# Redesigning a nanobody against a DUF4157 domain protein

The surface that the nanobody covered on its target, a DUF4157 domain-containing protein from Actinomycetota, was rich in arginine. Helices supplied much of this positive charge, while neighbouring strands and loops offered nonpolar proline, methionine and leucine side chains.

Target sequence: MATARLSSAPPAVRLRHVLNWINVSTPLGLAVARAGGARRRPGPMLLTLAEGYRWPFPTGGAFTVGDVVITRSTIRRLRQRHPRVLRHEEIHSRQWAYCLGLPFLPLYGLAMTWSWVRTGDRAARCFFERQAGLADGGYRDVPPRSWGSQAPRAVRP

Starting nanobody, numbered sequentially rather than by an antibody scheme: QVQLQESGGGLEQAGDSLRLSCAASGLDFYTNAMGWFRQAPGKEREFVAYIDNLDGDIYYTNSVKGRFTISRDNAKNTVYLQMNSLKPEDTAVYYCARSYYADYGTKPSGYDYWGQGTQVTVSS

The predicted pose of the binder on its target:
Amino acid sequence: MATARLSSAPPAVRLRHVLNWINVSTPLGLAVARAGGARRRPGPMLLTLAEGYRWPFPTGGAFTVGDVVITRSTIRRLRQRHPRVLRHEEIHSRQWAYCLGLPFLPLYGLAMTWSWVRTGDRAARCFFERQAGLADGGYRDVPPRSWGSQAPRAVRP
Amino acid sequence: QVQLQESGGGLEQAGDSLRLSCAASGLDFYTNAMGWFRQAPGKEREFVAYIDNLDGDIYYTNSVKGRFTISRDNAKNTVYLQMNSLKPEDTAVYYCARSYYADYGTKPSGYDYWGQGTQVTVSS
């Protein structure tokens, strides 16, 4: 069953899956989910879904470590609130792969810090969150602080 | 690579039944969501039915509840739409669609891949 699912997946997804096992990010994600008491099940696109995570950190509705998407609630509830959330998290899974596992964390921290400096919002100018789709992850597109003292004025008849 | 092939459309009389099939190839079928949409002439594509294998959810638009049944055959990678008690209002091109991520929603934007469509015509 697992071998059949791997062989039927798109090449990019197969590569992501293999890389996240080799770079240890998927084993790490499984360990984090277990430590948080989450129940695991297979998800789309070779993701693993972990529900009922009990720890308050990391914050947010869901987070991804390797191929493992972890939420304090349920995937059904997340999908109802943010219908495209699994698309967003799958892109994070790919980011784990091409940042070679654990190096992703400091790179993400730097991008988040940059976004905060530029906008006051940790996500709006974070490269990784923009690449994953801000709206699909429930984030707003906040303009940079230096962009403007002037917003376009609405014209009313 | 991924292909959806609808079949089973045709001309029927009101009150008759028809079964549409949507054969899917490629990609992991078991954890996807599949939907049926329809588009009558001069109207927007509207949601008909949804089925997923992730949480086992099945939804129908109100106008077809109790008349249409969506189902899956995982061995054949096929989704069916059994349409009973057909009405002239059901006349449309019926489209099968796939959401790789099992997106929740009745909107076309949640679906990544679409079939070519099959015509269903119901005469009074």
């Amino acid at each position: 069953m697992a071998t059949a699912r791997l062989s039927s997946a798109p090449p990019a997804v197969r590569l992501r899956h293999v890389l996240n096992w080799i770079n240890v990010s998927t084993p790490l994600g499984l360990a984090v989910a277990r430590a948080g008491g989450a129940r695991r099940r297979p998800g789309p696109m070779l993701l693993t879904l972990a529900e009922g995570y009990r720890w308050p950190f990391p914050t947010g509705g869901a987070f991804t470590v390797g191929d493992v998407v972890i939420t304090r609630s349920t995937i059904r509830r997340l999908r109802q609130r943010h219908p495209r959330v699994l698309r967003h998290e799958e892109i994070h899974s790919r980011q784990w792969a091409y940042c070679l596992g654990l190096p992703f964390l400091p790179l993400y921290g730097l991008a988040m810090t940059w976004s905060w400096v530029r906008t006051g919002d940790r996500a709006a100018r974070c490269f990784f969150e923009r690449q994953a789709g801000l709206a699909d992850g429930g984030y707003r597109d906040v303009p940079p602080r230096s962009w403007g003292s002037q917003a376009p004025r609405a014209v009313r008849p | 690579q991924v292909q959806l092939q609808e079949s089973g459309g045709g001309l029927e009389q009101a009150g008759d039944s028809l079964r549409l099939s949507c054969a899917a190839s490629g990609l992991d079928f078991y954890t996807n969501a599949m939907g049926w949409f329809r588009q009558a002439p001069g109207k927007e594509r509207e949601f008909v039915a949804y089925i997923d294998n992730l949480d086992g959810d099945i939804y129908y638009t109100n106008s077809v509840k109790g008349r249409f049944t969506i189902s899956r055959d995982n061995a054949k990678n096929t989704v069916y739409l059994q349409m009973n008690s057909l009405k002239p209002e059901d006349t449309a091109v019926y489209y099968c669609a796939r959401s790789y991520y099992a997106d929740y929603g009745t909107k076309p934007s949640g679906y990544d891949y679409w079939g070519q469509g099959t015509q269903v015509t119901v005469s009074s």

All structures and all effects on binding described here were computed, not measured. Each design was made from, and compared with, the best so far, called the incumbent.

## L54F/D55E

In the binder's CDR2, Leu54 lay against target Pro44, Leu49 and Arg79 and made a backbone hydrogen bond to Arg41. Its neighbour Asp55 formed salt bridges with target Arg41 and Arg79. With both enlarged, predicted binding was greatly reduced. The complex could not be modelled reliably, and the two effects could not be separated.

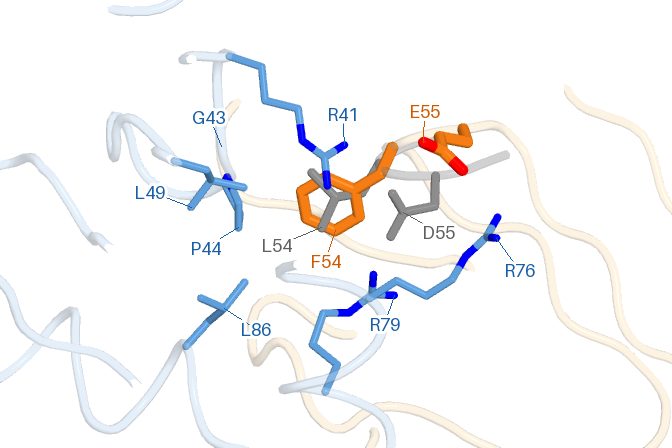
L54F/D55E overlaid on the incumbent's pose near target Arg41, Pro44 and Arg79, with old side chains gray, new ones orange and target residues blue. Here and below, any dashes link polar atoms that lie close in one sampled model; the discussion ignores those that don't recur across predictions.

## L54F

This design replaced only Leu54, putting an aromatic ring in its place beside target Pro44 and Leu49. Predicted affinity again fell steeply, and no credible binding arrangement emerged. Phenylalanine alone was thus enough to do the damage, perhaps because its rigid ring fitted poorly where leucine had sat.

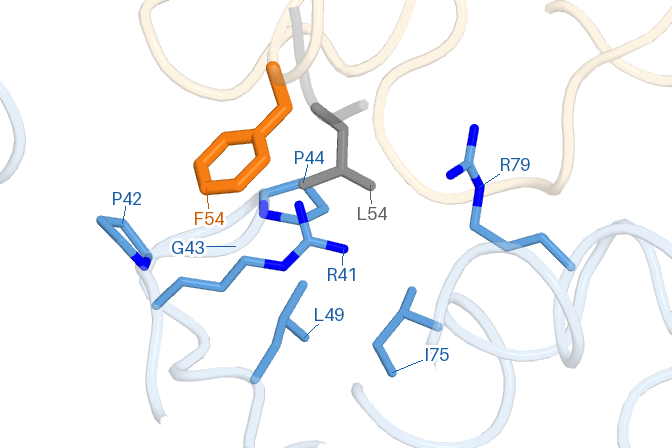
L54F overlaid on the incumbent's pose among target Arg41, Pro44, Leu49 and Arg79.

## D52Q

Asp52, also in CDR2, formed a salt bridge with target Arg79. The glutamine design came out far behind in the prediction, with its position on the target uncertain. Glutamine can hydrogen-bond but is longer and neutral, so Arg79 probably needed a short, charged partner here.

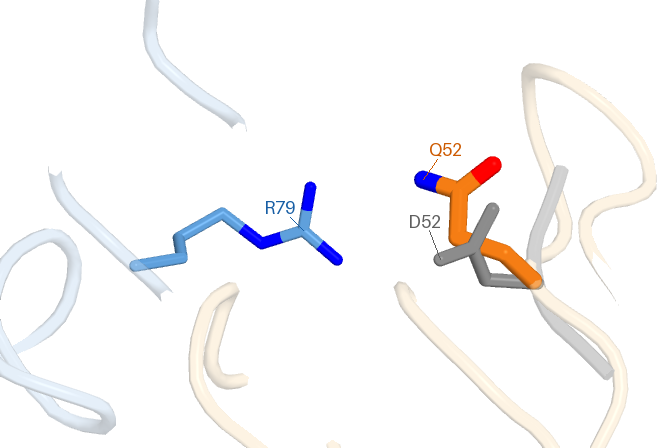
D52Q overlaid on the incumbent's pose beside target Arg79.

## T31I/L54R/Y101F/Y104F

Besides Leu54, this design altered CDR1 Thr31, which rested on target Gly43 and Pro44, and two CDR3 tyrosines. Tyr101 contacted target Met45, Leu86 and Arg87 and hydrogen-bonded to Glu90, while Tyr104 lay along target Arg79 and Gln80. Predicted binding was much weaker, leaving no dependable model. Placing an arginine among the target's arginines and removing the hydroxyl that bonded to Glu90 were both plausible causes.

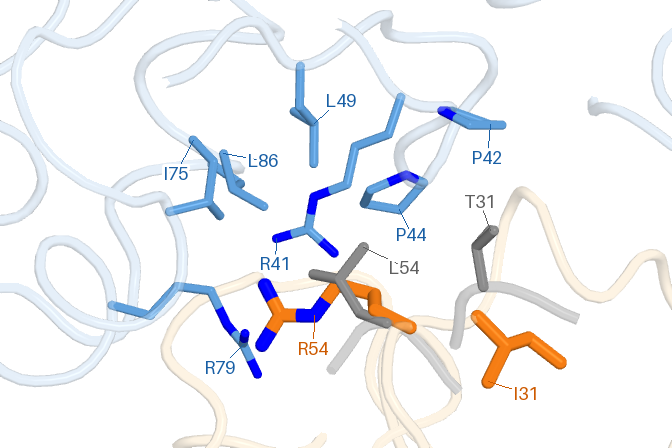
L54R and T31I overlaid on the incumbent's pose near target Arg41, Pro44, Leu49 and Arg79.

## Y100T

Tyr100 in CDR3 covered target Met45. Substituting threonine was expected to hurt badly, and the nanobody could no longer be placed with confidence. A small, polar side chain probably offered too little nonpolar surface to the methionine.

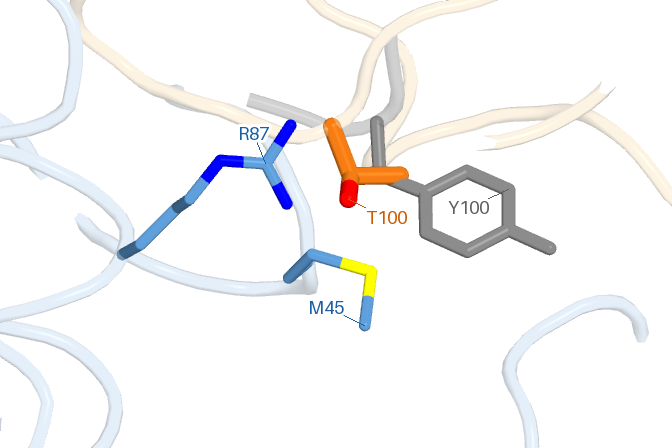
Y100T overlaid on the incumbent's pose near target Met45 and Arg87.

## D57P/Y100N/Y101V/Y111L

Asp57 in CDR2 paired with target Arg76. In CDR3, Tyr100 and Tyr101 both met target Met45, and Tyr111 only grazed target Arg87. Predicted affinity fell sharply, and the modelled complex was unreliable. The design had given up a salt bridge and much aromatic surface at once, so no single substitution could be blamed.

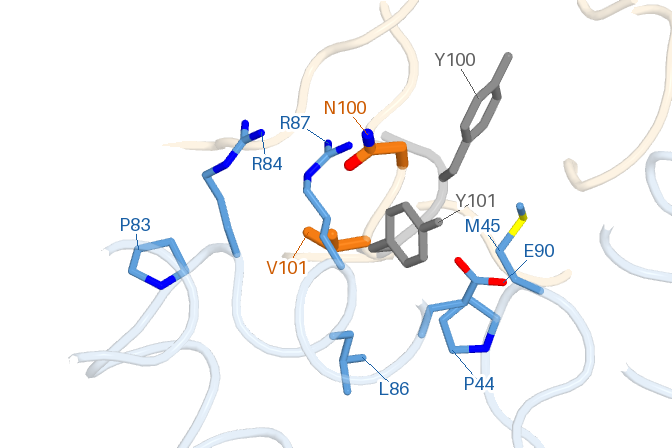
Y101V and Y100N overlaid on the incumbent's pose near target Met45, Leu86, Arg87 and Glu90.

## D57W/Y100D

Here tryptophan replaced the partner of target Arg76, and aspartate replaced the ring over target Met45. The pair came out far behind in the prediction, without a trustworthy structure. Either could have been responsible, since one removed a complementary charge and the other set a charge against a nonpolar side chain.

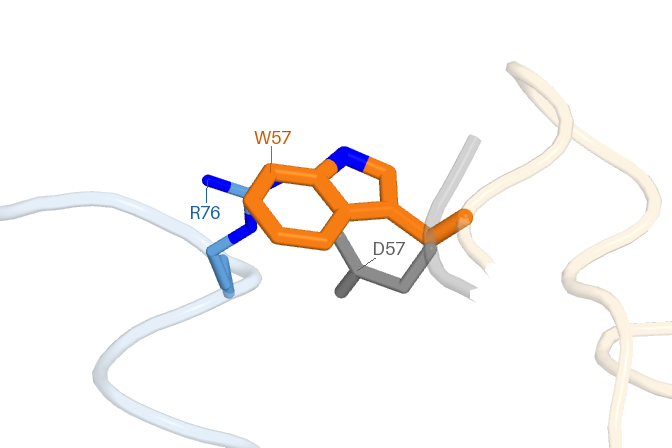
D57W overlaid on the incumbent's pose beside target Arg76.

## D28T/T31P

In CDR1, Asp28 brushed target Arg5 and Ser8, and Thr31 sat on target Gly43 and Pro44. Predicted binding was improved, and this design became the incumbent. Thr28 made no lasting contact, while Pro31 touched the same residues as threonine had. The contacts therefore did not explain the gain, although proline may have stiffened the loop in a suitable shape.

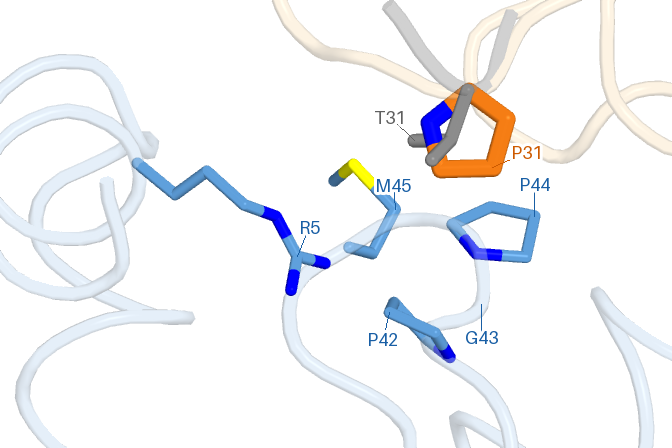
T31P beside target Pro42, Gly43 and Pro44.

## L54G

In the new incumbent, Leu54 still leaned on target Pro44 and Arg79 and kept its backbone bond to Arg41. Removing its side chain greatly reduced predicted binding and left the complex ill-defined. Since both a larger and a smaller residue had fared poorly, the site appeared to need leucine's particular size and shape.

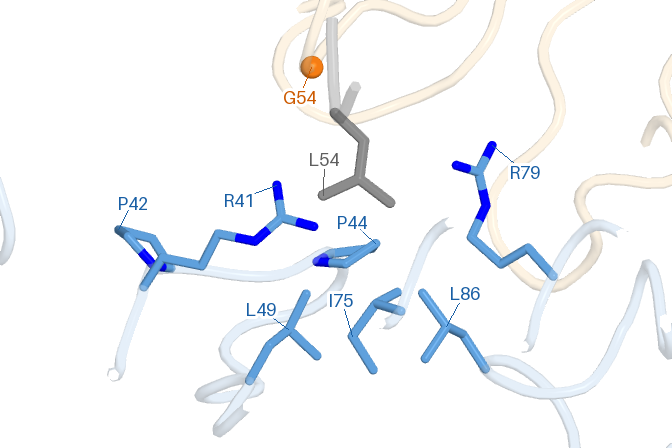
L54G overlaid on the incumbent's pose near target Arg41, Pro44 and Arg79.

## L54F with the revised CDR1

Phenylalanine again replaced the leucine against target Pro44 and Arg79, now alongside the binder's Thr28 and Pro31. Predicted binding was far weaker, with no convincing placement. The CDR1 substitutions had evidently not made the site more tolerant of a ring.

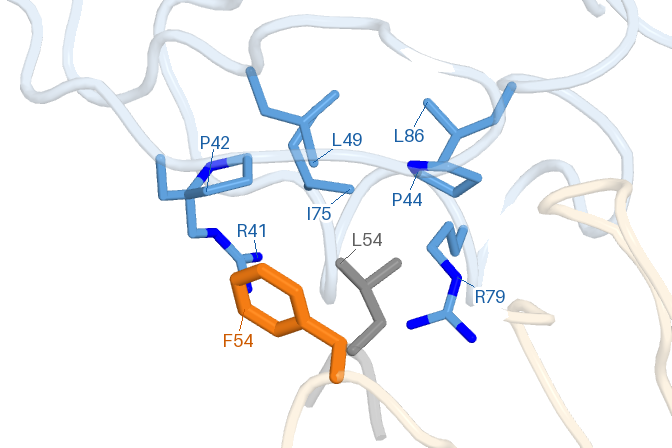
L54F overlaid on the incumbent's pose near target Arg41, Pro44, Leu49 and Arg79.

## G110N

Gly110 in CDR3 made only glancing contact with target Arg87 in the incumbent. With asparagine there, predicted affinity rose, and the substitution was kept. Asn110 formed a backbone hydrogen bond to Arg87, and further bonds appeared from binder Ser99 to target Arg87, binder Tyr104 to target Gln80, and the backbone of binder Tyr30 to target Arg5. Replacing flexible glycine may have steadied CDR3 and seated the whole nanobody better.

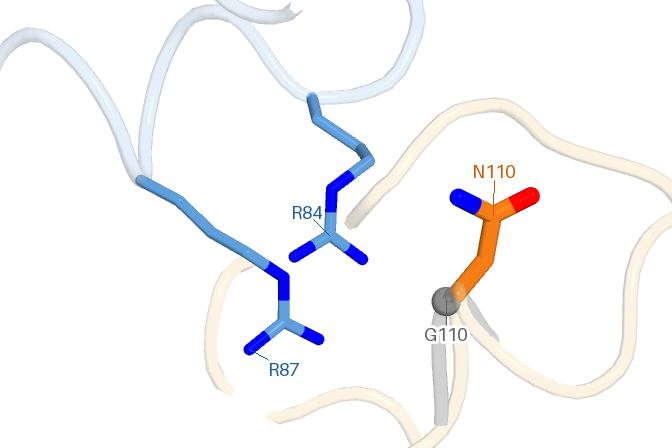
G110N beside target Arg84 and Arg87.

## Y101V

Tyr101 lay against target Met45, Arg87 and Glu90 and hydrogen-bonded to the glutamate. Valine, now tested alone, was expected to hurt severely, and no reliable complex was obtained. It probably lacked both the reach to span these residues and a polar tip for Glu90.

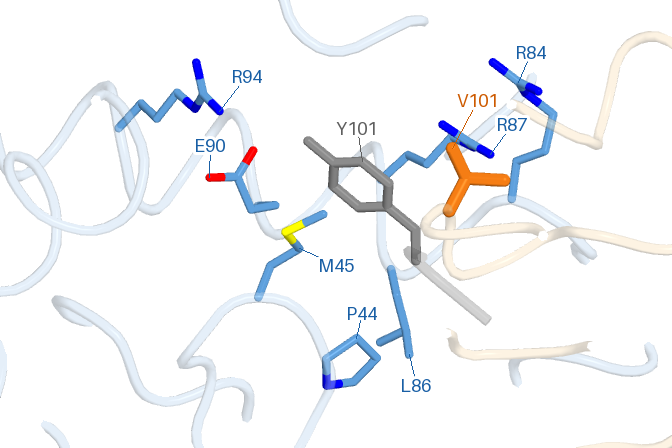
Y101V overlaid on the incumbent's pose near target Met45, Arg87 and Glu90.

## F29D/S99N/Y100L/K107S

CDR1 Phe29 rested on target Ser8, Ala9 and Pro10. In CDR3, Ser99 hydrogen-bonded to target Arg87, Tyr100 covered target Met45, and Lys107 had no persistent partner. This design came out ahead in the prediction and became the incumbent.

Asp29 lay against target Arg5, and Leu100 maintained the contact with Met45, whereas Asn99 hardly reached Arg87 and Ser107 remained free. Binder Tyr30 lost its bond to Arg5 but settled onto target Pro44 and Met45. Binder Pro31 moved from target Pro44 to Pro42, and Leu54 lost contact with target Leu49. A more negative binder probably suited this positive surface, though no substitution could be credited individually. Leucine's acceptance suggested that position 100 needed nonpolar bulk rather than a ring.

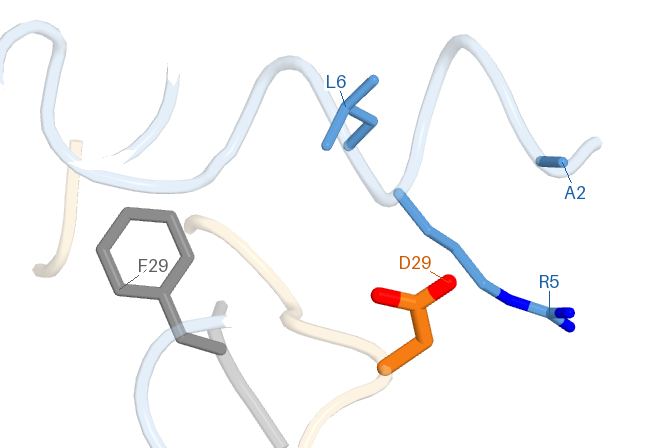
F29D near target Ala2, Arg5 and Leu6, with the previous binder overlaid on the new pose.

## D55E/Y101R

Asp55 formed salt bridges with target Arg41 and Arg79 and also touched Arg76, while Tyr101 linked target Met45, Arg87 and Glu90. Predicted binding was greatly reduced. Glu55 kept the salt bridges but approached target Glu51, and Arg101 lost the tyrosine's contacts and came close to target Arg87. The nanobody shifted, drawing its Pro31 off target Pro42 and loosening its Tyr104 from target Arg79 and Gln80. Repulsion between like charges at either site may have contributed.

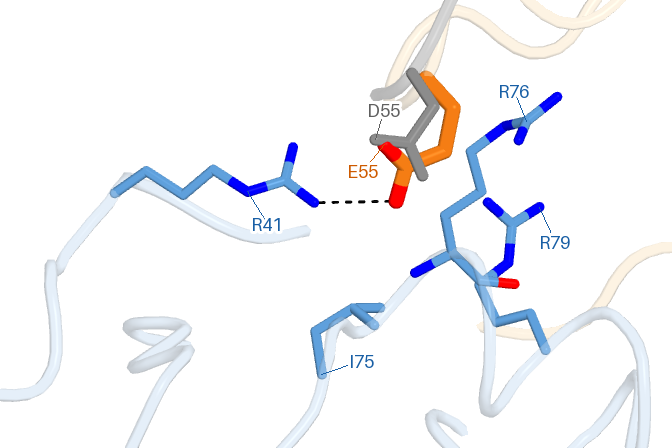
D55E among target Arg41, Arg76 and Arg79.

## Y50K/Y104L

Tyr50 in CDR2 and Tyr104 in CDR3 both hydrogen-bonded to target Arg79, and Tyr104 also lay against Gln80 and Pro83, bonding to the latter through the backbone. Predicted affinity fell, so the incumbent stood. Lys50 found no stable partner, and Leu104 kept the packing without the hydrogen bonds. New contacts from binder Pro31 to target Pro44 and binder Asn99 to target Arg87 apparently could not offset these losses and the added positive charge.

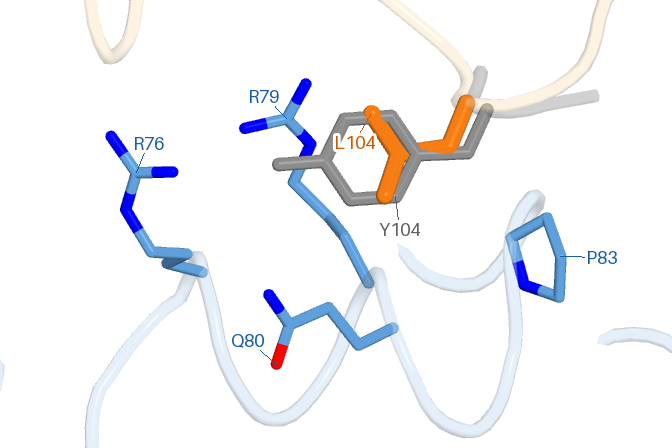
Y104L near target Arg79, Gln80 and Pro83.

## T28D/D29F/P31I/D55E

In CDR1, Thr28 skimmed target Ser8, Asp29 touched target Arg5, and Pro31 sat on target Pro42 and Gly43. Asp55 in CDR2 engaged target Arg41, Arg76 and Arg79. Predicted binding was weaker, and the design was set aside.

Asp28 gained a backbone bond to Ser8 and Ile31 lay on Gly43 and Pro44, but Phe29 made no steady contact, and binder Tyr30 left target Pro44 and Met45. Glu55 added a salt bridge to Arg76 yet again neared target Glu51. The lost CDR1 packing and that repulsion may have outweighed the new bonds.

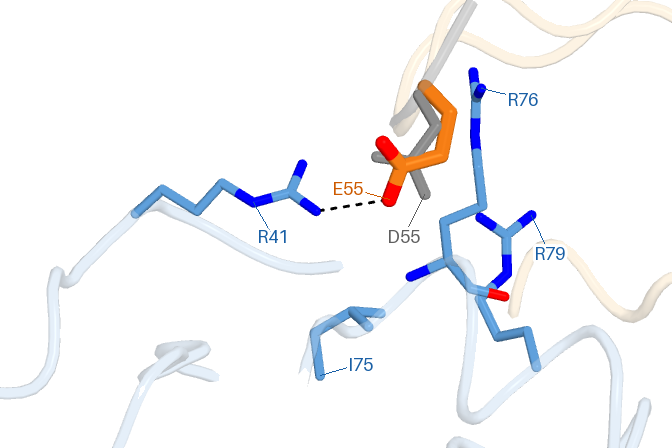
D55E beside target Arg41, Ile75, Arg76 and Arg79.

## What the target wants from a binder

The best design carried D28T/F29D/T31P/S99N/Y100L/K107S/G110N. Its interface was modelled with confidence, and its predicted binding was far stronger than that of the starting nanobody.

Final sequence: QVQLQESGGGLEQAGDSLRLSCAASGLTDYPNAMGWFRQAPGKEREFVAYIDNLDGDIYYTNSVKGRFTISRDNAKNTVYLQMNSLKPEDTAVYYCARNLYADYGTSPSNYDYWGQGTQVTVSS

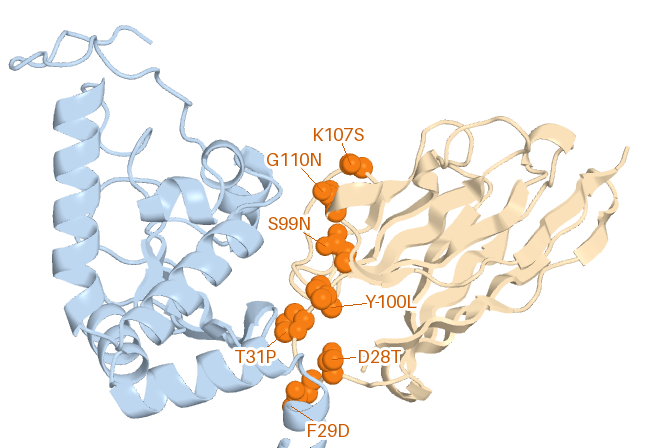
The final complex, with the target pale blue, the binder pale orange and side chains that differ from the start as orange spheres.

The predictions favored acidic side chains facing the target's arginines. Binder Asp52, Asp55 and Asp57 served the cluster of Arg41, Arg76 and Arg79, while Asp103 and Asp112, never varied, served Arg84 and Arg87. Binder Tyr50 and Tyr104 added hydrogen bonds to Arg79, and asparagine was preferred to glycine at position 110, beside Arg87.

Around target Pro44 and Met45, the predictions favored well-fitted nonpolar groups: leucine at binder position 54, leucine or tyrosine at 100, and tyrosine at 101, where its hydroxyl reached target Glu90. In CDR1, the best arrangement had Tyr30 on this same patch, Pro31 on target Pro42 and Gly43, and Asp29 toward target Arg5.

The substitutions to avoid, on these predictions, were those that resized Leu54, neutralized Asp52, or put small side chains at 100 or 101. Designs that added positive charge, replaced Asp57 or lengthened Asp55 to glutamate also came out behind, although those changes were only tested alongside others.